# Reshaping a minibinder against a MarR-family regulator

Our target is a MarR-family DNA-binding transcriptional regulator from Actinomycetes.

Target sequence: MSDDAHERSLASRLRLAVVRLNRKLRAQRAGEGVSLTQISALSTLRKCGALTPGQLAAKEGVQPPSMTRVIAALEERGYVERRPHPTDGRQAIVEVSAAGHAYVQETISAREAWLDEKLAELSAEERVTLSRAAEIIDRMAGN

Starting binder: SSSSSSSSSSLSSSFFLLMLLMMQAGWDYLIENAPAKILKKADKAFNRFDALAENEDDEDEDAMRELFSRFMRIVRRVRDSSDDDD

The predicted pose of the binder on its target:
């Protein structure tokens, strides 16, 4: 079965176009194979600072063995580092590395970068059309 | 693939866009603030909303509204938990 776009209403075509574009934008993440749990753990470490693996597991609502695997994966990618605990040298704390900070920044801007590349593939006339469409969509959304 | 349906829709473009924009804003908040367990639950709800939206089936409107409501309840719970850990 194929789509039959010429028989769809404007409302239907707009709905599909917006859903599809938003799905692509939402999928834009720097790097490959980084899970939602890994992203969430990085965000928590960025906000809270260095934490023990047990503290991070509790904050993320995941079981300690699962968090151990998440930390190992982030460590393998170079996004976190282990350091000795400041007051108990037998424990470790986990903190975001310089590469981990850069990764978070790249993820934040990846959607804009992808969209800029797609816009650059368009003619000037097409970009003007999209600019006008964006203004109309803003008004429809109550802006 | 599924069959096509009549396009007599009660779901206006403005209402659909509002739901999607609110879910996207909620998602941006959740990815920075929700624990992983909750973030995975919200992702599942959002993905199902997207899938229903692509079908153009008027019978899916109630399901989409329910998924939207469920997603936004998750967002509210995360906001409330960050202020008050009861």
């Amino acid at each position: 079965m194929s789509d039959d776009a010429h028989e769809r209403s404007l409302a239907s075509r707009l709905r599909l176009a917006v859903v599809r574009l938003n799905r692509k934008l939402r999928a834009q993440r720097a790097g490959e194979g980084v899970s939602l749990t890994q992203i969430s753990a990085l965000s928590t470490l960025r906000k809270c600072g260095a934490l023990t693996p047990g503290q991070l597991a509790a904050k993320e609502g995941v079981q300690p063995p699962s968090m151990t695997r998440v930390i190992a994966a982030l460590e393998e990618r170079g996004y976190v580092e282990r350091r000795p605990h400041p007051t108990d040298g037998r424990q470790a704390i986990v903190e975001v590395s310089a590469a981990g900070h850069a990764y978070v920044q790249e993820t934040i801007s990846a959607r804009e970068a992808w969209l800029d590349e797609k816009l650059a593939e368009l003619s000037a006339e097409e970009r003007v059309t999209l600019s006008r469409a964006a203004e109309i969509i803003d008004r429809m959304a109550g802006n | 693939s599924s069959s096509s349906s009549s396009s007599s829709s009660s779901l206006s473009s403005s209402f659909f866009l509002l739901m999607l924009l609110m879910m996207q804003a909620g998602w941006d908040y959740l990815i920075e603030n929700a624990p992983a367990k909750i973030l995975k639950k919200a992702d599942k709800a959002f993905n199902r909303f997207d899938a229903l939206a692509e079908n153009e089936d008027d019978e899916d409107e109630d399901a989409m509204r329910e998924l939207f409501s469920r997603f936004m309840r998750i967002v509210r719970r995360v906001r409330d938990s960050s202020d008050d850990d009861d």

The structures and binding effects we discuss are a prediction model's plausible guesses, and none has been measured.

## 1. Leu39 and Asn47

We begin with glutamate in place of the binder's Leu39 and isoleucine in place of Asn47. In the second helix, Leu39 rests against target Leu36, and Asn47 hydrogen-bonds to target Arg26.

Predicted binding is sharply reduced, with no reliable pose. Both mutations plausibly mismatch their partners: a charge faces a leucine, and a hydrocarbon cannot accept arginine's hydrogen bond.

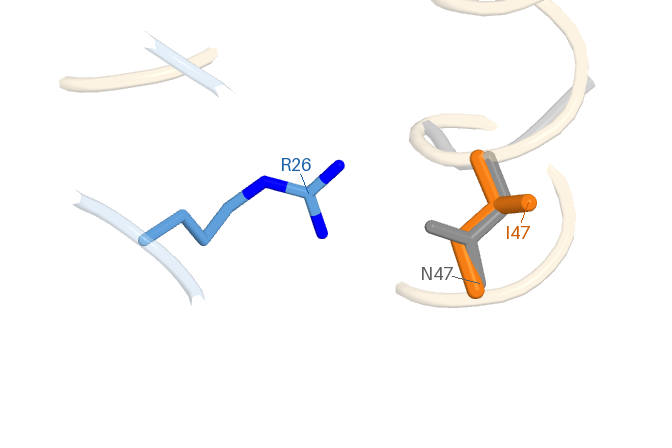
Isoleucine at binder position 47, overlaid on the earlier pose near target Arg26, with the old side chain gray, the new orange and the target blue. The close-ups each come from a single predicted structure, whose polar contacts are dashed; only those that persist from model to model count as bonds in the text.

## 2. Gln24

Next comes leucine in place of Gln24, a first-helix residue that touches and hydrogen-bonds to target Asn22.

Predicted binding is essentially unchanged, so the starting design remains the incumbent. Leucine packs against target Asn22 and Leu25, perhaps offsetting the lost bond.

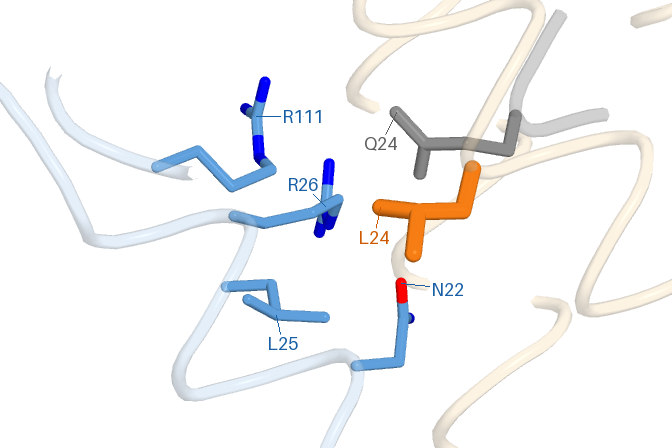
Leucine at position 24 with target Asn22, Leu25, Arg26 and Arg111.

## 3. Pro35, Ala36 and Ala51

This round puts arginine in place of Pro35, tyrosine in place of Ala36 and glycine in place of Ala51. Pro35, between the helices, leans on target Glu60. Ala36 nestles against target Thr37 and Glu60, its backbone bonding to Ser40 and Glu60. Ala51 grazes target Arg23.

The combination is predicted to be severely damaging. Without a trustworthy pose, we can only suspect that tyrosine crowds the turn, or that losing proline and adding glycine loosens the fold.

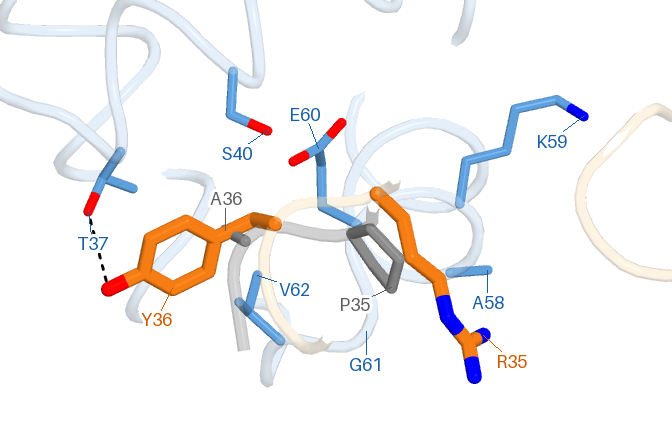
Arginine at 35 and tyrosine at 36 with target Thr37, Ser40 and Ala58 through Val62.

## 4. Glu32, Asn33 and Asp43

Now take aspartate in place of Glu32, glutamate in place of Asn33 and tyrosine in place of Asp43. Glu32's backbone and Asn33 hydrogen-bond to target Lys47; Asp43 forms a salt bridge with target Arg26 and touches Leu36.

The set is computed to be unfavorable, and its placement is uncertain. Tyrosine may be too bulky there, but no mutation is isolated.

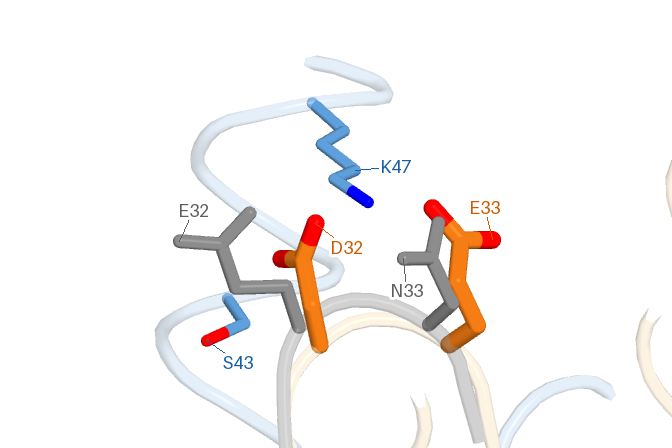
Aspartate at 32 and glutamate at 33, overlaid on the earlier pose near target Ser43 and Lys47.

## 5. Leu20 and Leu39

Consider glutamate in place of Leu20 and asparagine in place of Leu39. The first leucine covers target Val18, Val19 and Asn22, the second target Leu36.

Predicted binding is greatly reduced, and no dependable pose emerges. Polar groups probably pay for shedding water against these greasy surfaces.

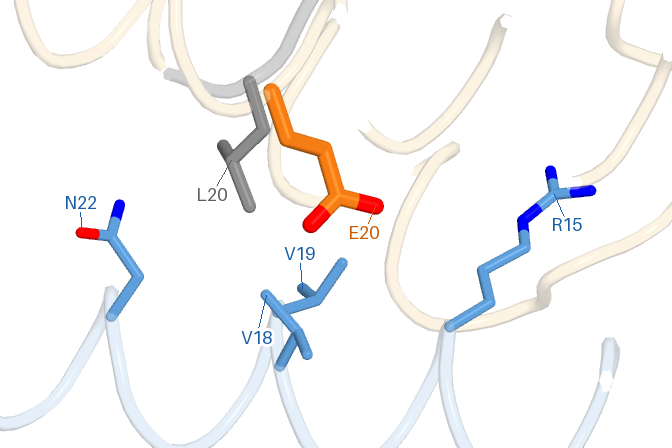
Glutamate at 20, overlaid on the earlier pose near target Arg15, Val18, Val19 and Asn22.

## 6. Gln24 and Ala36

Leucine in place of Gln24 returns, with glutamate in place of Ala36. Gln24 bonds to target Asn22, while Ala36 sits tight against target Thr37 and Glu60.

This pair is computed to be highly unfavorable, leaving the pose unresolved. Since Leu24 alone was tolerated, suspicion falls on Glu36. Like the earlier tyrosine, it may not fit, and it brings negative charge toward target Glu60.

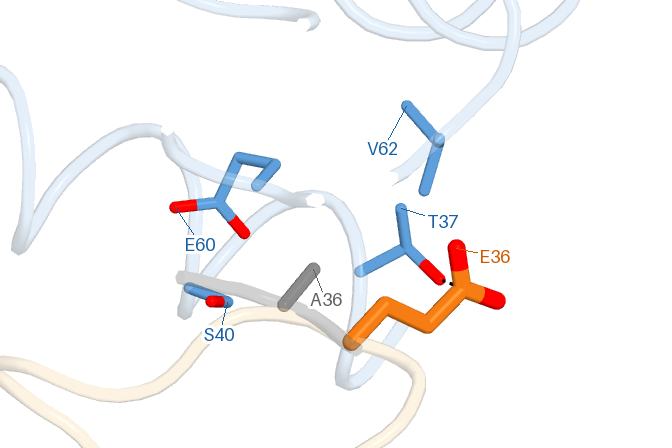
Glutamate at 36 with target Thr37, Ser40, Glu60 and Val62.

## 7. Glu32, Asp43 and Asp50

Here we have leucine in place of Glu32, asparagine in place of Asp43 and leucine in place of Asp50. Glu32's backbone bonds to target Lys47. Both aspartates form salt bridges with target Arg26, and they touch target Leu36 and Val19, respectively.

Predicted binding is improved, and this becomes the incumbent. Leu32 reaches target Ile108, Leu50 lies against target Val19 and Arg23, and Asn43 holds Arg26 by a hydrogen bond. Added nonpolar packing may outweigh the lost salt bridges, though the three share the credit.

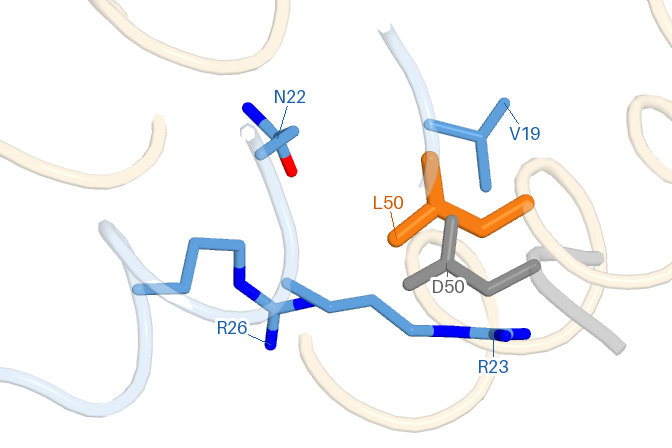
Leucine at 50 with target Val19, Asn22, Arg23 and Arg26.

## 8. Ser13

What about leucine in place of Ser13, a first-helix residue that only brushes target Ala11?

The mutation is predicted to be advantageous, and we carry it forward. Leucine meets target Ala11, Leu14 and Met140, apparently covering a hydrophobic patch that serine left open.

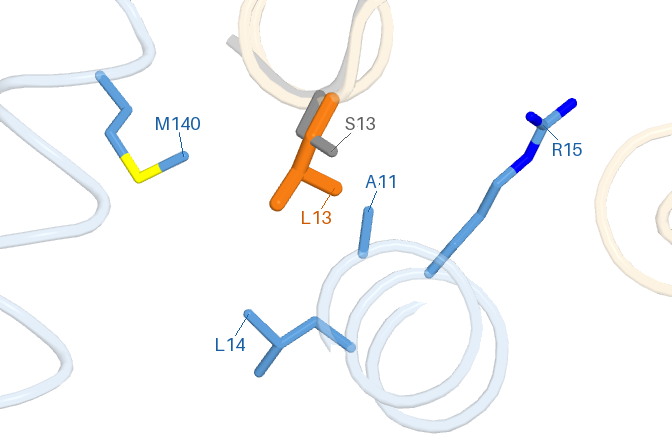
Leucine at 13 with target Ala11, Leu14, Arg15 and Met140.

## 9. Phe16, Ala53 and Ser82

We try valine in place of Phe16 and glycine in place of both Ala53 and Ser82. Phe16 spans target Arg15, Val18 and Val19. Ala53's backbone bonds to target Arg15, and Ser82, in the tail, skims target Lys47.

Together they reduce predicted binding. Val16 retains only Arg15, Gly53 loses its bond, and Gly82 has no lasting contact. Despite small gains elsewhere, the smaller side chains probably leave too much uncovered.

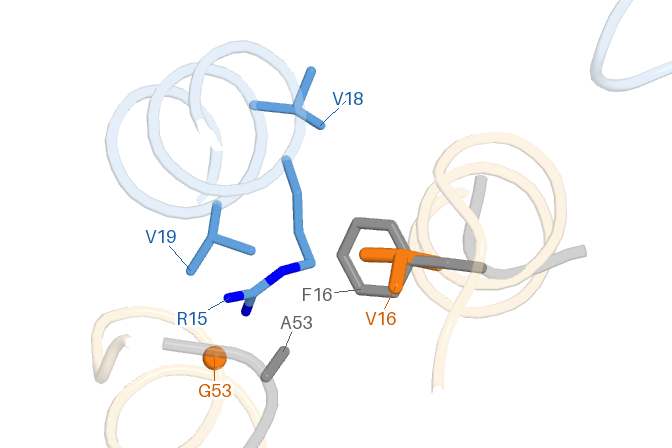
Valine at 16 and glycine at 53 with target Arg15, Val18 and Val19.

## 10. Leu32, Leu50 and Glu56

This round brings lysine in place of Leu32, histidine in place of Leu50 and phenylalanine in place of Glu56. The leucines contact target Ile108, Val19 and Arg23; Glu56, past the second helix, hydrogen-bonds to target Ser12.

The result is computed to be strongly unfavorable, with no convincing pose. That fits a need for nonpolar side chains at 32 and 50, although Phe56 could contribute.

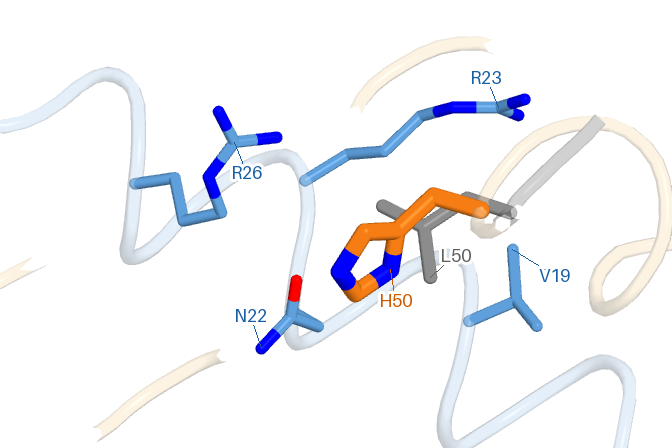
Histidine at 50, overlaid on the earlier pose near target Val19, Asn22, Arg23 and Arg26.

## 11. Asn55

Now isoleucine goes in place of Asn55, which ends the second helix without consistently touching the target.

The mutation is predicted to be tolerated, with no gain, and the incumbent stands. Isoleucine finds no partner either, so its hydrophobicity presumably goes unused.

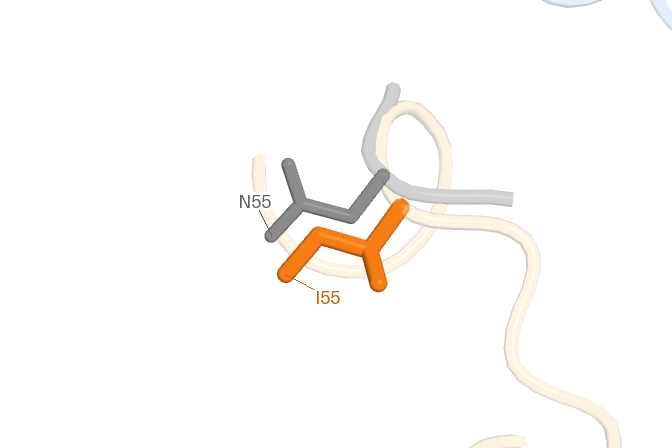
Isoleucine at 55, with no target residue close enough to draw.

## 12. Leu11 and Ile31

In the first helix, we put isoleucine in place of Leu11 and serine in place of Ile31. Leu11 grazes target Arg15, and Ile31 packs against target Ile39.

Predicted binding is reduced. Ile11 makes no persistent contact, and Ser31 hardly reaches target Ile39 and Ser43. Losing the packing between the two isoleucines seems the likelier cause.

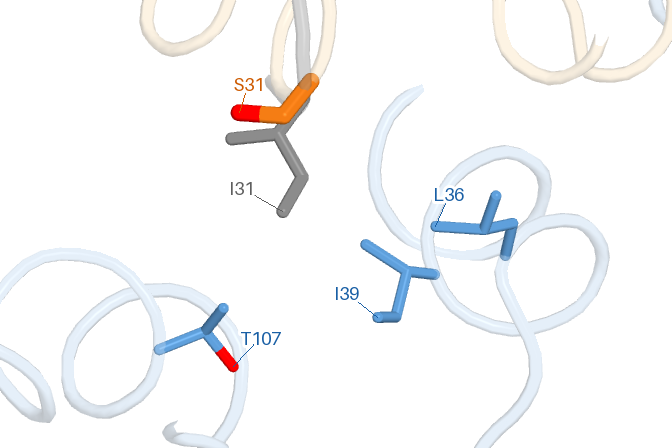
Serine at 31 with target Leu36, Ile39 and Thr107.

## 13. Gln24 and Asn47

Next, glutamate stands in place of Gln24 and histidine in place of Asn47. The original amides hydrogen-bond to target Asn22 and Arg26, respectively.

The pair is predicted to be damaging. Glu24 keeps its bond and adds a salt bridge to target Arg111, but His47 loses Arg26, and binder Lys37 slips off target Gly61. The new bridge apparently cannot compensate.

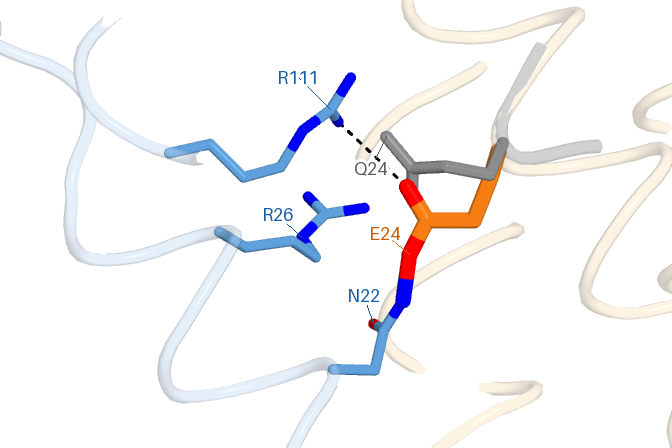
Glutamate at 24 with target Asn22, Arg26 and Arg111.

## 14. Gln24 and Phe46

We revisit leucine in place of Gln24, now with tyrosine in place of Phe46. Gln24 bonds to target Asn22; Phe46, on the second helix, lies against target Asn22 and Arg26.

This combination is computed to be favorable and becomes the incumbent. Leu24 packs against target Leu25, Arg26 and Arg111. Tyr46 keeps the ring's contacts and hydrogen-bonds to Asn22, as does binder Leu20's backbone. Tyrosine may take over glutamine's polar job while leucine adds packing, but it is never tested alone.

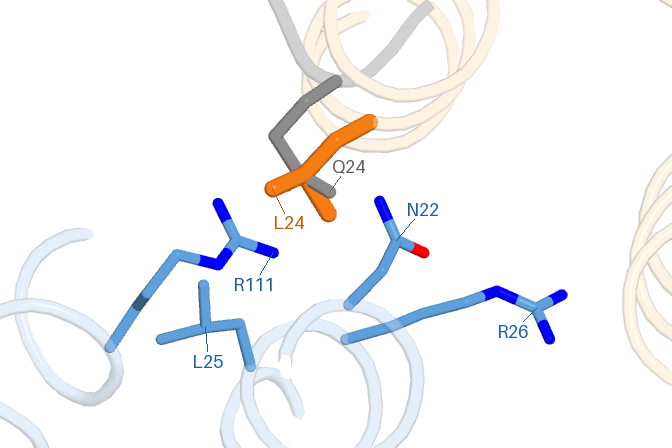
Leucine at 24 with target Asn22, Leu25, Arg26 and Arg111.

## 15. Leu17, Asn47 and Glu54

Take asparagine in place of Leu17, arginine in place of Asn47 and histidine in place of Glu54. Leu17 touches target Val18, and Asn47 bonds to target Arg26. Glu54 packs against target Leu16 and Val19 and forms a salt bridge with Arg23.

The reduction in predicted binding is large. Asn17 scarcely meets Val18, Arg47 brings positive charge beside Arg26, and His54 keeps only Leu16. Lost packing, repulsion and the broken bridge could all contribute.

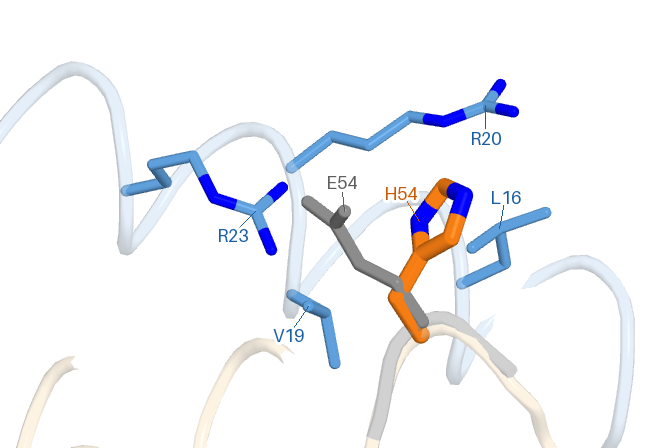
Histidine at 54 with target Leu16, Val19, Arg20 and Arg23.

## 16. Trp27

Here is tyrosine in place of Trp27, whose rings extend from the first helix to target Arg26 and Leu36.

The mutation is computed to be unfavorable. Tyrosine keeps Arg26 but loses Leu36, and binder Leu20 no longer packs against target Asn22. A single ring seems too small to span the site.

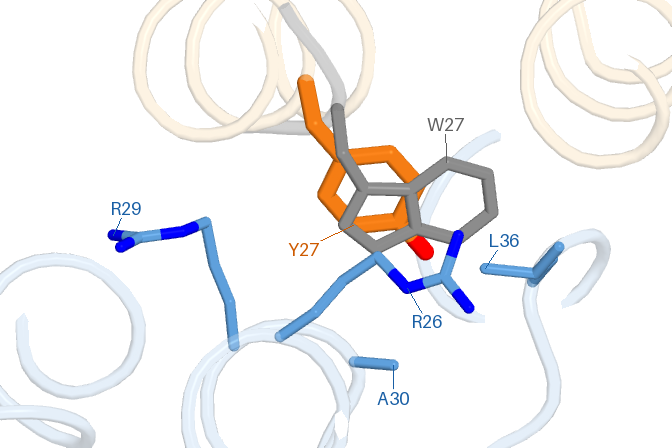
Tyrosine at 27 with target Arg26, Arg29, Ala30 and Leu36.

## What this target wants

The best design comes from round 14, carrying Leu13, Leu24, Leu32, Asn43, Tyr46 and Leu50. Its predicted binding is greatly improved over the start, with a confidently modelled interface.

Final binder: SSSSSSSSSSLSLSFFLLMLLMMLAGWDYLILNAPAKILKKANKAYNRFLALAENEDDEDEDAMRELFSRFMRIVRRVRDSSDDDD

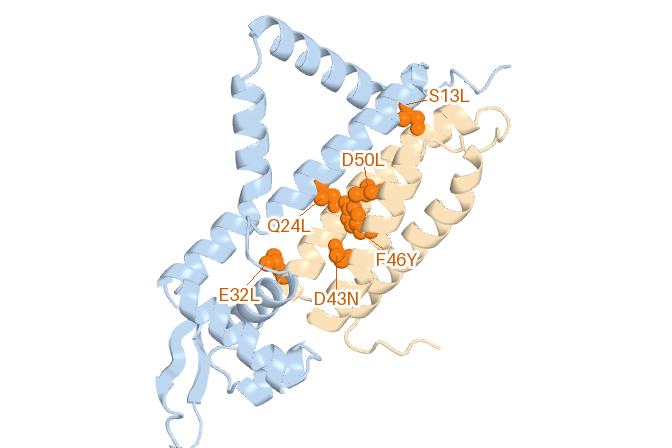
The final complex, with the target pale blue, the binder pale orange and the changed side chains as orange spheres.

The predictions favor a broad hydrophobic face on the binder's first helix: Leu13, Phe16, Leu17 and Leu20 over the target's Leu14, Val18, Val19 and Met140, followed by Leu24, Trp27, Ile31 and Leu32. Binder Leu39 and Leu50 extend that packing along the second helix. Single mutations support Leu13 and Trp27 directly; the other preferences are inferred from combinations.

Among the binder's polar contacts, the predictions favor Asn43 and Asn47 for target Arg26, Tyr46 for target Asn22, and Glu54 for target Arg23. Binder Asp28, never varied, pairs with target Arg111. At the turn, they favor keeping Pro35 and a small Ala36, whose backbone meets target Ser40 and Glu60.

They argue against shrinking the hydrophobic anchors or making them polar, crowding the turn, and placing positive charge beside target Arg26.